Q: The target is an OmdA domain containing protein: MAAKHDDAEVIHFSGEEELERWLEKHHTEKAGVWMKIAKKGSGIPSVNSQQALDVALCYGWIPGQRKSLDEDFFLQKLTPRRPRSVWSMVNIRKVEALIESGRMREPGLVEIRLAQADGRWAAAYESQALAEVPEDLAAALSERPVAAERFERLDRTARYGLMLPLLKAAGERNRTAQLAKIMERLEAAGR

The starting design is a 65-residue minibinder: NPFLDGMPPRKKAFYTKKMQYEKQIRFLERFVKETDDDDPEEISYEEIFYTDLMLDELELKYYSQ

A model of the two together, with the target as the first chain:
């Protein structure tokens, strides 16, 4: 495969309807789109991040990378879900609301059905507010007192960020590798 | 925290939470750069996006009162 270049178009959407019209026509494009979103206080009409998320989910798209641009705008990538992309409980709750309100579109429903069929829906990882320490991490910490002490000193935000690769890991090999990296980082954090 | 010392309680609560969200964004951004340069659907980008939405909502609520 040739080296990947980001050929996604850069577009300023003045509101939710303009983005929705674009996605209706373009949701099959694999490159995605860089949304040029106006910063708060600029006074420039713009789709906002919440609106963009809702519309993207309707078409089976998700947010990607964010980049600085200038004084008035930042760039936010939207892309179609990759085959077998991981689902979050946040995504699940949002798409369920979109279905209930009648906003969901067929491309979004297809992604939901694929995730339901292959177990990704049932395995969706949980939000910061609700995530618990996984049993394998708890067991590893119980065997490594230095790592356990450092983990307990982290606030909830830092714990969640550290655990996230484990919560999202697919398959036992990847999960084992992610657990090892977490333990390594805890013992290296030192201070 | 010297920055927070002396703030009225409502303002202190706001900046405390804002700083927590900003810390998580910086943590996730570093993690993304260390683990995957070529994945446009990188799941950590989604978590950065969601954290930024929570920060947006916090700011909107604070400044609208």
């Amino acid at each position: 495969m040739a080296a990947k270049h980001d050929d996604a178009e850069v577009i300023h959407f003045s509101g939710e309807e303009e983005l929705e019209r674009w996605l209706e026509k373009h949701h099959t494009e694999k490159a995605g789109v860089w949304m040029k979103i106006a910063k708060k206080g600029s006074g420039i009409p713009s789709v906002n991040s919440q609106q963009a998320l809702d519309v993207a989910l309707c078409y089976g798209w998700i947010p990607g990378q964010r980049k600085s641009l200038d004084e008035d705008f930042f760039l936010q990538k939207l892309t179609p879900r990759r085959p077998r992309s991981v689902w979050s409980m946040v995504n699940i709750r949002k798409v369920e609301a979109l279905i209930e309100s009648g906003r969901m579109r067929e491309p979004g429903l297809v992604e939901i059905r694929l995730a339901q069929a292959d177990g990704r829906w049932a395995a969706a990882y949980e939000s910061q507010a609700l995530a618990e320490v996984p049993e394998d991490l708890a067991a590893a910490l119980s065997e490594r007192p230095v790592a356990a002490e450092r983990f307990e000193r982290l606030d909830r935000t830092a714990r969640y960020g550290l655990m996230l690769p484990l919560l999202k890991a697919a398959g036992e090999r990847n999960r084992t590798a992610q657990l090892a990296k977490i333990m390594e980082r805890l013992e290296a954090a030192g201070r | 925290n010297p920055f927070l010392d002396g703030m009225p309680p409502r303002k202190k609560a706001f900046y405390t939470k804002k700083m927590q969200y900003e810390k998580q964004i910086r943590f996730l951004e570093r993690f993304v750069k260390e683990t995957d340069d070529d994945d446009p659907e990188e799941i950590s980008y989604e978590e950065i996006f969601y954290t930024d939405l929570m920060l947006d909502e916090l700011e909107l609520k604070y400044y609208s009162q």

How does it sit on the target?

A: The structures and outcomes here all come from computation, with nothing measured experimentally. Binder helix 2 supplies most of the interface, with Phe49 and Tyr50 against target Leu53, and acidic side chains paired with target Lys40 and Arg66. Helix 1 lays Phe27 and Phe31 along the target helix carrying Gly161 and Pro165.

Q: What does Q20D do?

A: Binder Gln20, in helix 1, only grazes target Thr157. The mutant is a large predicted loss, and it cannot be placed reliably on the target. So faint a contact doesn't explain this, though aspartate may destabilize the helix or bring an unwelcome charge.

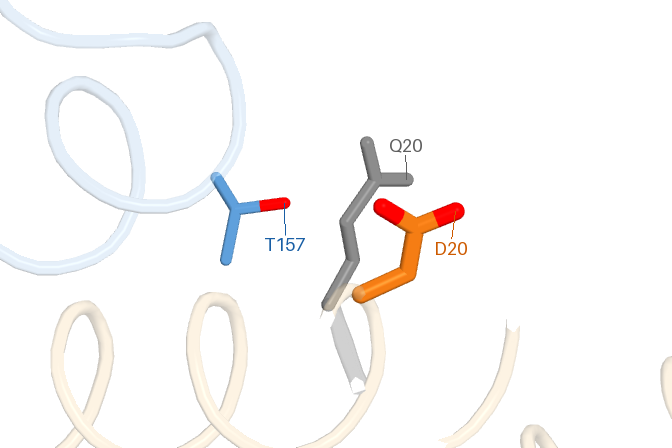
Q20D laid onto the parent's pose near target Thr157, with the old side chain gray, the new one orange and target residues blue. Only one of the repeated predictions is pictured each time, with dashes for its possible hydrogen bonds; the text counts only contacts that most of the models share.

Q: And D52Y?

A: Binder Asp52, in helix 2, forms a salt bridge with target Arg66. Computed binding goes up, and this mutant becomes the parent. Tyr52 rests against Arg66, and the pose shifts. A ring lying against arginine's flat charged group may be worth more than a salt bridge that competes with water.

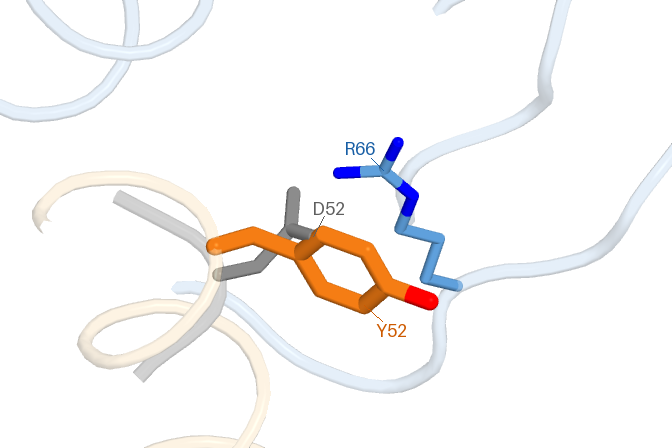
D52Y beside target Arg66.

Q: What about E46Q?

A: In the parent, Glu46 of helix 2 lightly brushes target Ile62, Pro63, Asn91, Tyr125 and Lys168. The change is computed to be favorable and is carried forward. Gln46 sits against Ile62 and hydrogen-bonds to Asn91. A neutral side chain probably costs less to shield from water here than a carboxylate does.

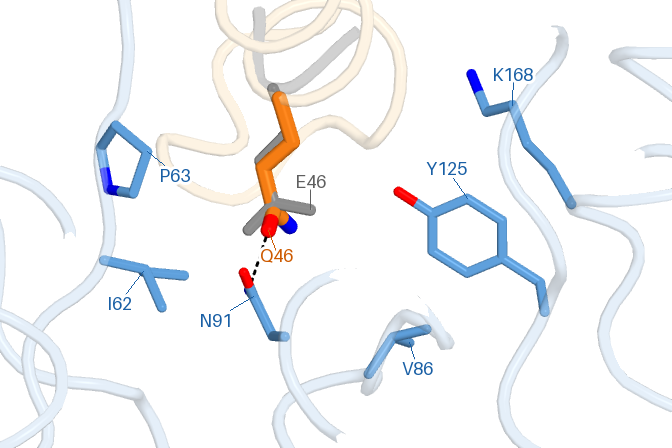
E46Q among target Ile62, Pro63, Val86, Asn91, Tyr125 and Lys168.

Q: How does Y50F fare?

A: Binder Tyr50, in helix 2, hydrogen-bonds to target Ser88 and Asn91 and leans on Val90. The mutant ranks about level, so the parent stays. Phe50 keeps the Val90 contact without those hydrogen bonds, while binder Glu42 gains bonds to target Ser85 and Val86. The hydroxyl appears dispensable.

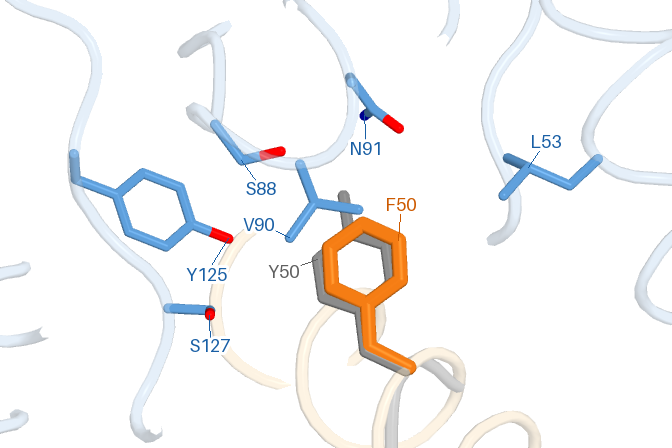
Y50F with target Leu53, Ser88, Val90 and Asn91.

Q: What happens with D38E?

A: Binder Asp38, near the start of helix 2, has no lasting contact with the target. Computed binding hardly moves, and the change is dropped. Glu38 just reaches target Lys4, and binder Glu42 gains polar contacts. Exchanging one acid for another at the rim probably matters little.

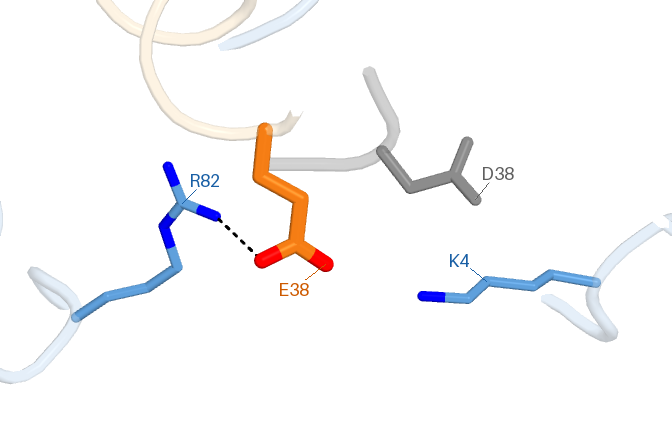
D38E near target Lys4 and Arg82, with the parent laid onto the new pose.

Q: And E59P?

A: Binder Glu59, late in helix 2, makes a salt bridge with target Lys40. This change is expected to reduce affinity sharply, and no dependable pose emerges. Proline both removes the charge and interrupts helical hydrogen bonding, so either could be responsible.

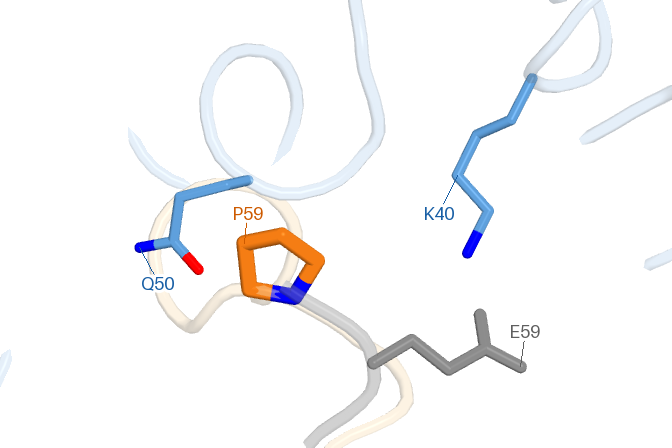
E59P laid onto the parent's pose near target Lys40 and Gln50.

Q: What does E42D do?

A: The parent's Glu42, in helix 2, pairs with target Lys168. Predicted affinity is essentially unchanged, and Glu42 stays. Asp42 makes the same salt bridge, presumably because the flexible lysine accommodates a shorter partner.

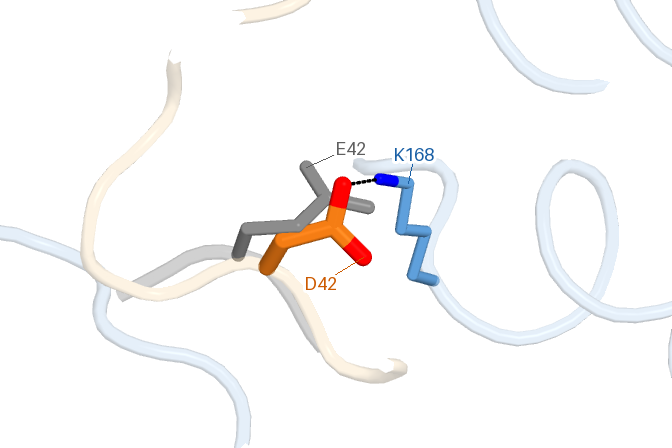
E42D beside target Lys168.

Q: How about D56Y?

A: Binder Asp56, in helix 2, also forms a salt bridge with target Lys40. The mutant ranks far lower, with no trustworthy placement on the target. The lost charge pair is a likely cause, though the ring's bulk could contribute. The same substitution is a predicted gain at binder position 52, so its value depends on the surroundings.

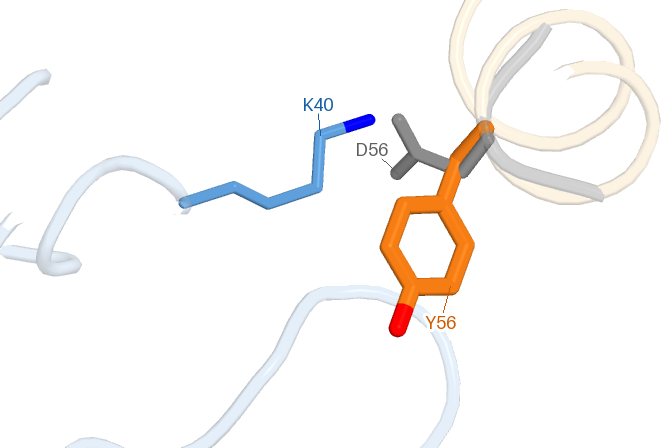
D56Y laid onto the parent's pose beside target Lys40.

Q: What about Q46S?

A: Binder Gln46 touches target Ile62 and hydrogen-bonds to Asn91. The change is computed to be neutral, so the parent keeps glutamine. Ser46 merely skims target Pro63 and Tyr125. Since serine does as well without the Asn91 bond, the earlier gain probably comes from removing glutamate's charge.

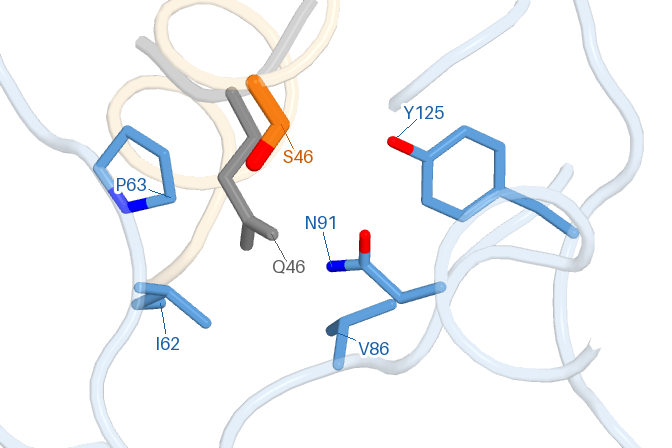
Q46S among target Ile62, Pro63, Val86, Asn91 and Tyr125.

Q: And Y52T?

A: Binder Tyr52 lies against target Arg66. Computed binding goes down, and tyrosine is retained. Thr52 hydrogen-bonds to Arg66, yet like aspartate it ranks below tyrosine. This suggests that broad contact with the arginine counts for more than a polar link from a small side chain.

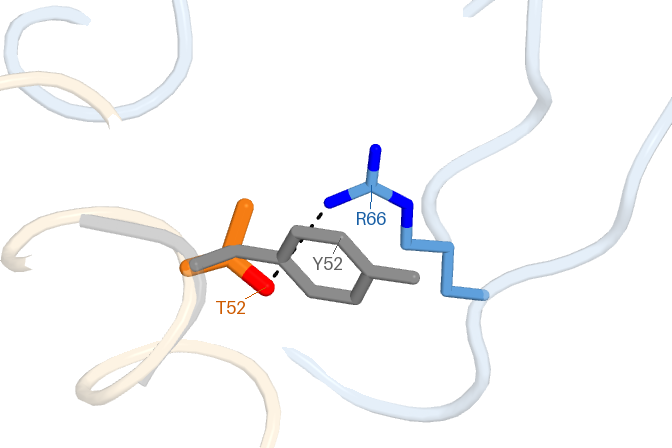
Y52T beside target Arg66.

Q: What does E42K do?

A: It reverses the charge of binder Glu42, the partner of target Lys168. The mutant ranks alongside the parent and is not kept. Lys42 finds no stable partner, the pose shifts, and binder Phe31 and Glu47 lose contact with target Pro165 and Tyr160, respectively. With glutamate, aspartate and lysine all comparable, this salt bridge seems to contribute little.

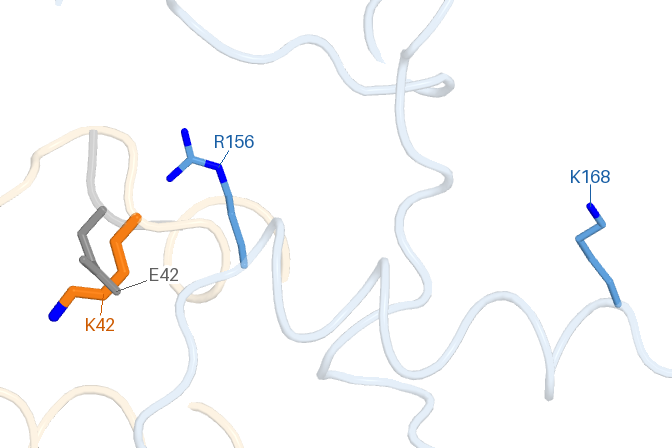
E42K near target Arg156 and Lys168.

Q: How does Y45N fare?

A: Binder Tyr45, in helix 2, covers Gly64 and Gln65 on a target strand. There is no clear predicted gain or loss, and the parent stands. Asn45 touches the same residues, while binder Glu42 gains polar contacts and Glu47 leaves target Tyr160. The strand apparently doesn't require a ring.

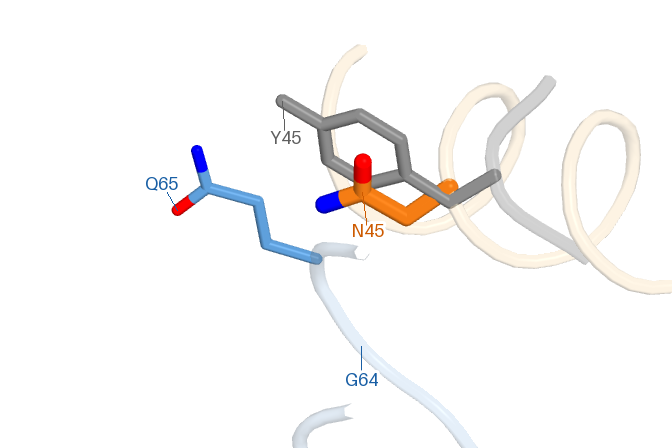
Y45N with target Gly64 and Gln65.

Q: What about P40I?

A: Binder Pro40, early in helix 2, makes only glancing contact with target Gly64. The change is expected to enhance affinity, and the mutant becomes the parent. Ile40 nestles against target Pro165 and Lys168. Binder Asp37 gains a salt bridge with Lys168, and binder Asp39 meets target Val86 and Lys168, although some contacts disappear, including binder Phe31's with Pro165. The gain may reflect the new hydrophobic contact, a backbone freed from proline, or both.

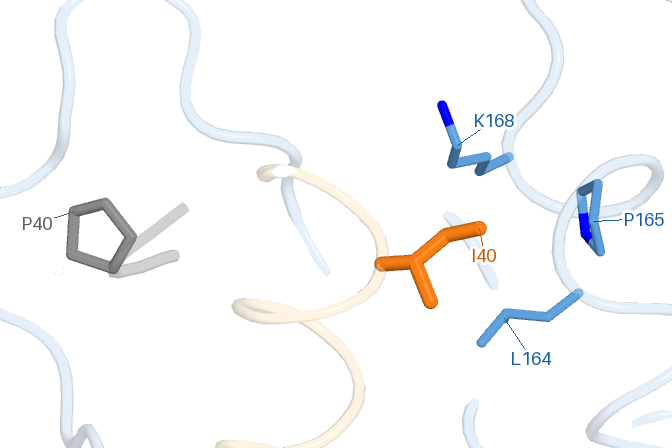
P40I near target Leu164, Pro165 and Lys168, with the previous parent laid onto the new pose.

Q: And Y45Q?

A: Binder Tyr45 still lies over target Gly64 and Gln65. Computed binding holds steady, so tyrosine stays. Gln45 keeps both contacts, and binder Gln46 adds a hydrogen bond to the backbone of target Pro63. As with asparagine, an amide seems to serve as well as the ring.

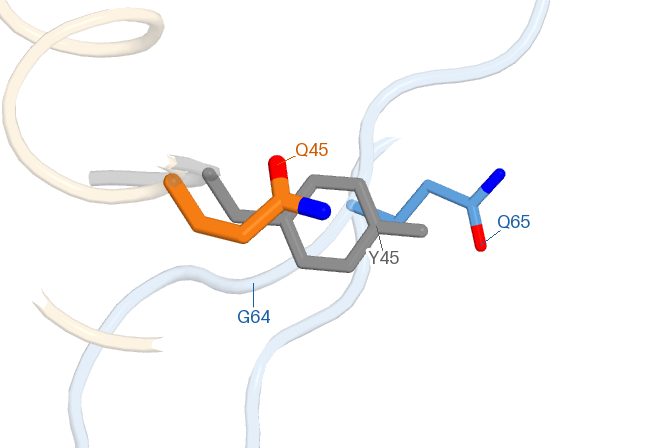
Y45Q with target Gly64 and Gln65.

Q: What happens with Q24H?

A: Binder Gln24, in helix 1, rests on target Thr157. The mutant ranks about the same and is set aside. His24 hydrogen-bonds to Thr157 and touches target Arg156 and Tyr160. Other contacts form nearby, but binder Phe27, Phe31 and Ile43 each lose some packing, so the effects may cancel.

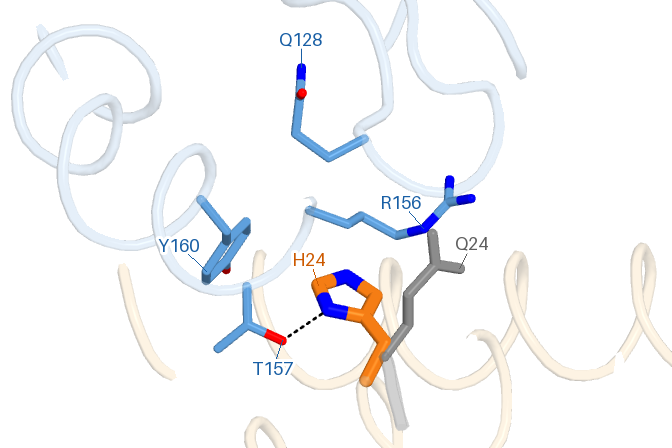
Q24H among target Gln128, Arg156, Thr157 and Tyr160.

Q: Which design ranks highest overall?

A: It is D52Y/E46Q/P40I, a large predicted gain over the start, with a confidently modelled interface: NPFLDGMPPRKKAFYTKKMQYEKQIRFLERFVKETDDDDIEEISYQEIFYTYLMLDELELKYYSQ

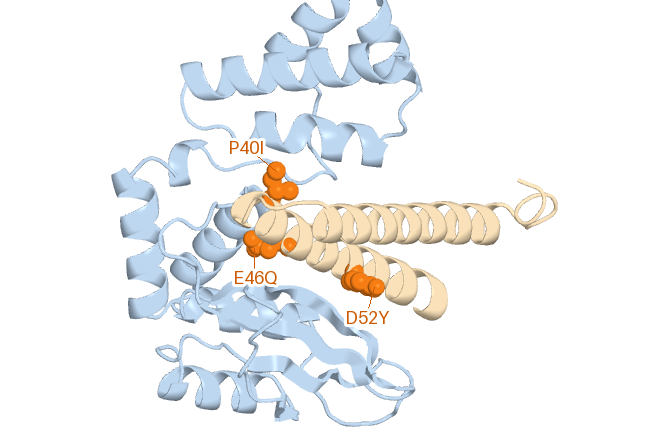
The final complex, with the target pale blue, the binder pale orange and the side chains changed by D52Y/E46Q/P40I as orange spheres.

Q: What does this target want from a binder?

A: The predictions favor an aromatic side chain at binder position 52 against target Arg66, a neutral one at 46 near target Ile62 and Asn91, and a hydrophobic one such as isoleucine at 40 against target Pro165 and Lys168. They also favor keeping binder Asp56 and Glu59 facing target Lys40. Binder Phe27, Phe31, Ile43, Phe49 and Leu53 provide hydrophobic contact in the model, though no mutant tests them.

Binder positions 24, 38, 42 and 45 tolerate the changes tried, and position 50 accepts tyrosine or phenylalanine. The changes computed to be unfavorable, and so the ones to avoid, are aspartate at 20, tyrosine at 56 and proline at 59, along with glutamate at 46 and small polar residues at 52.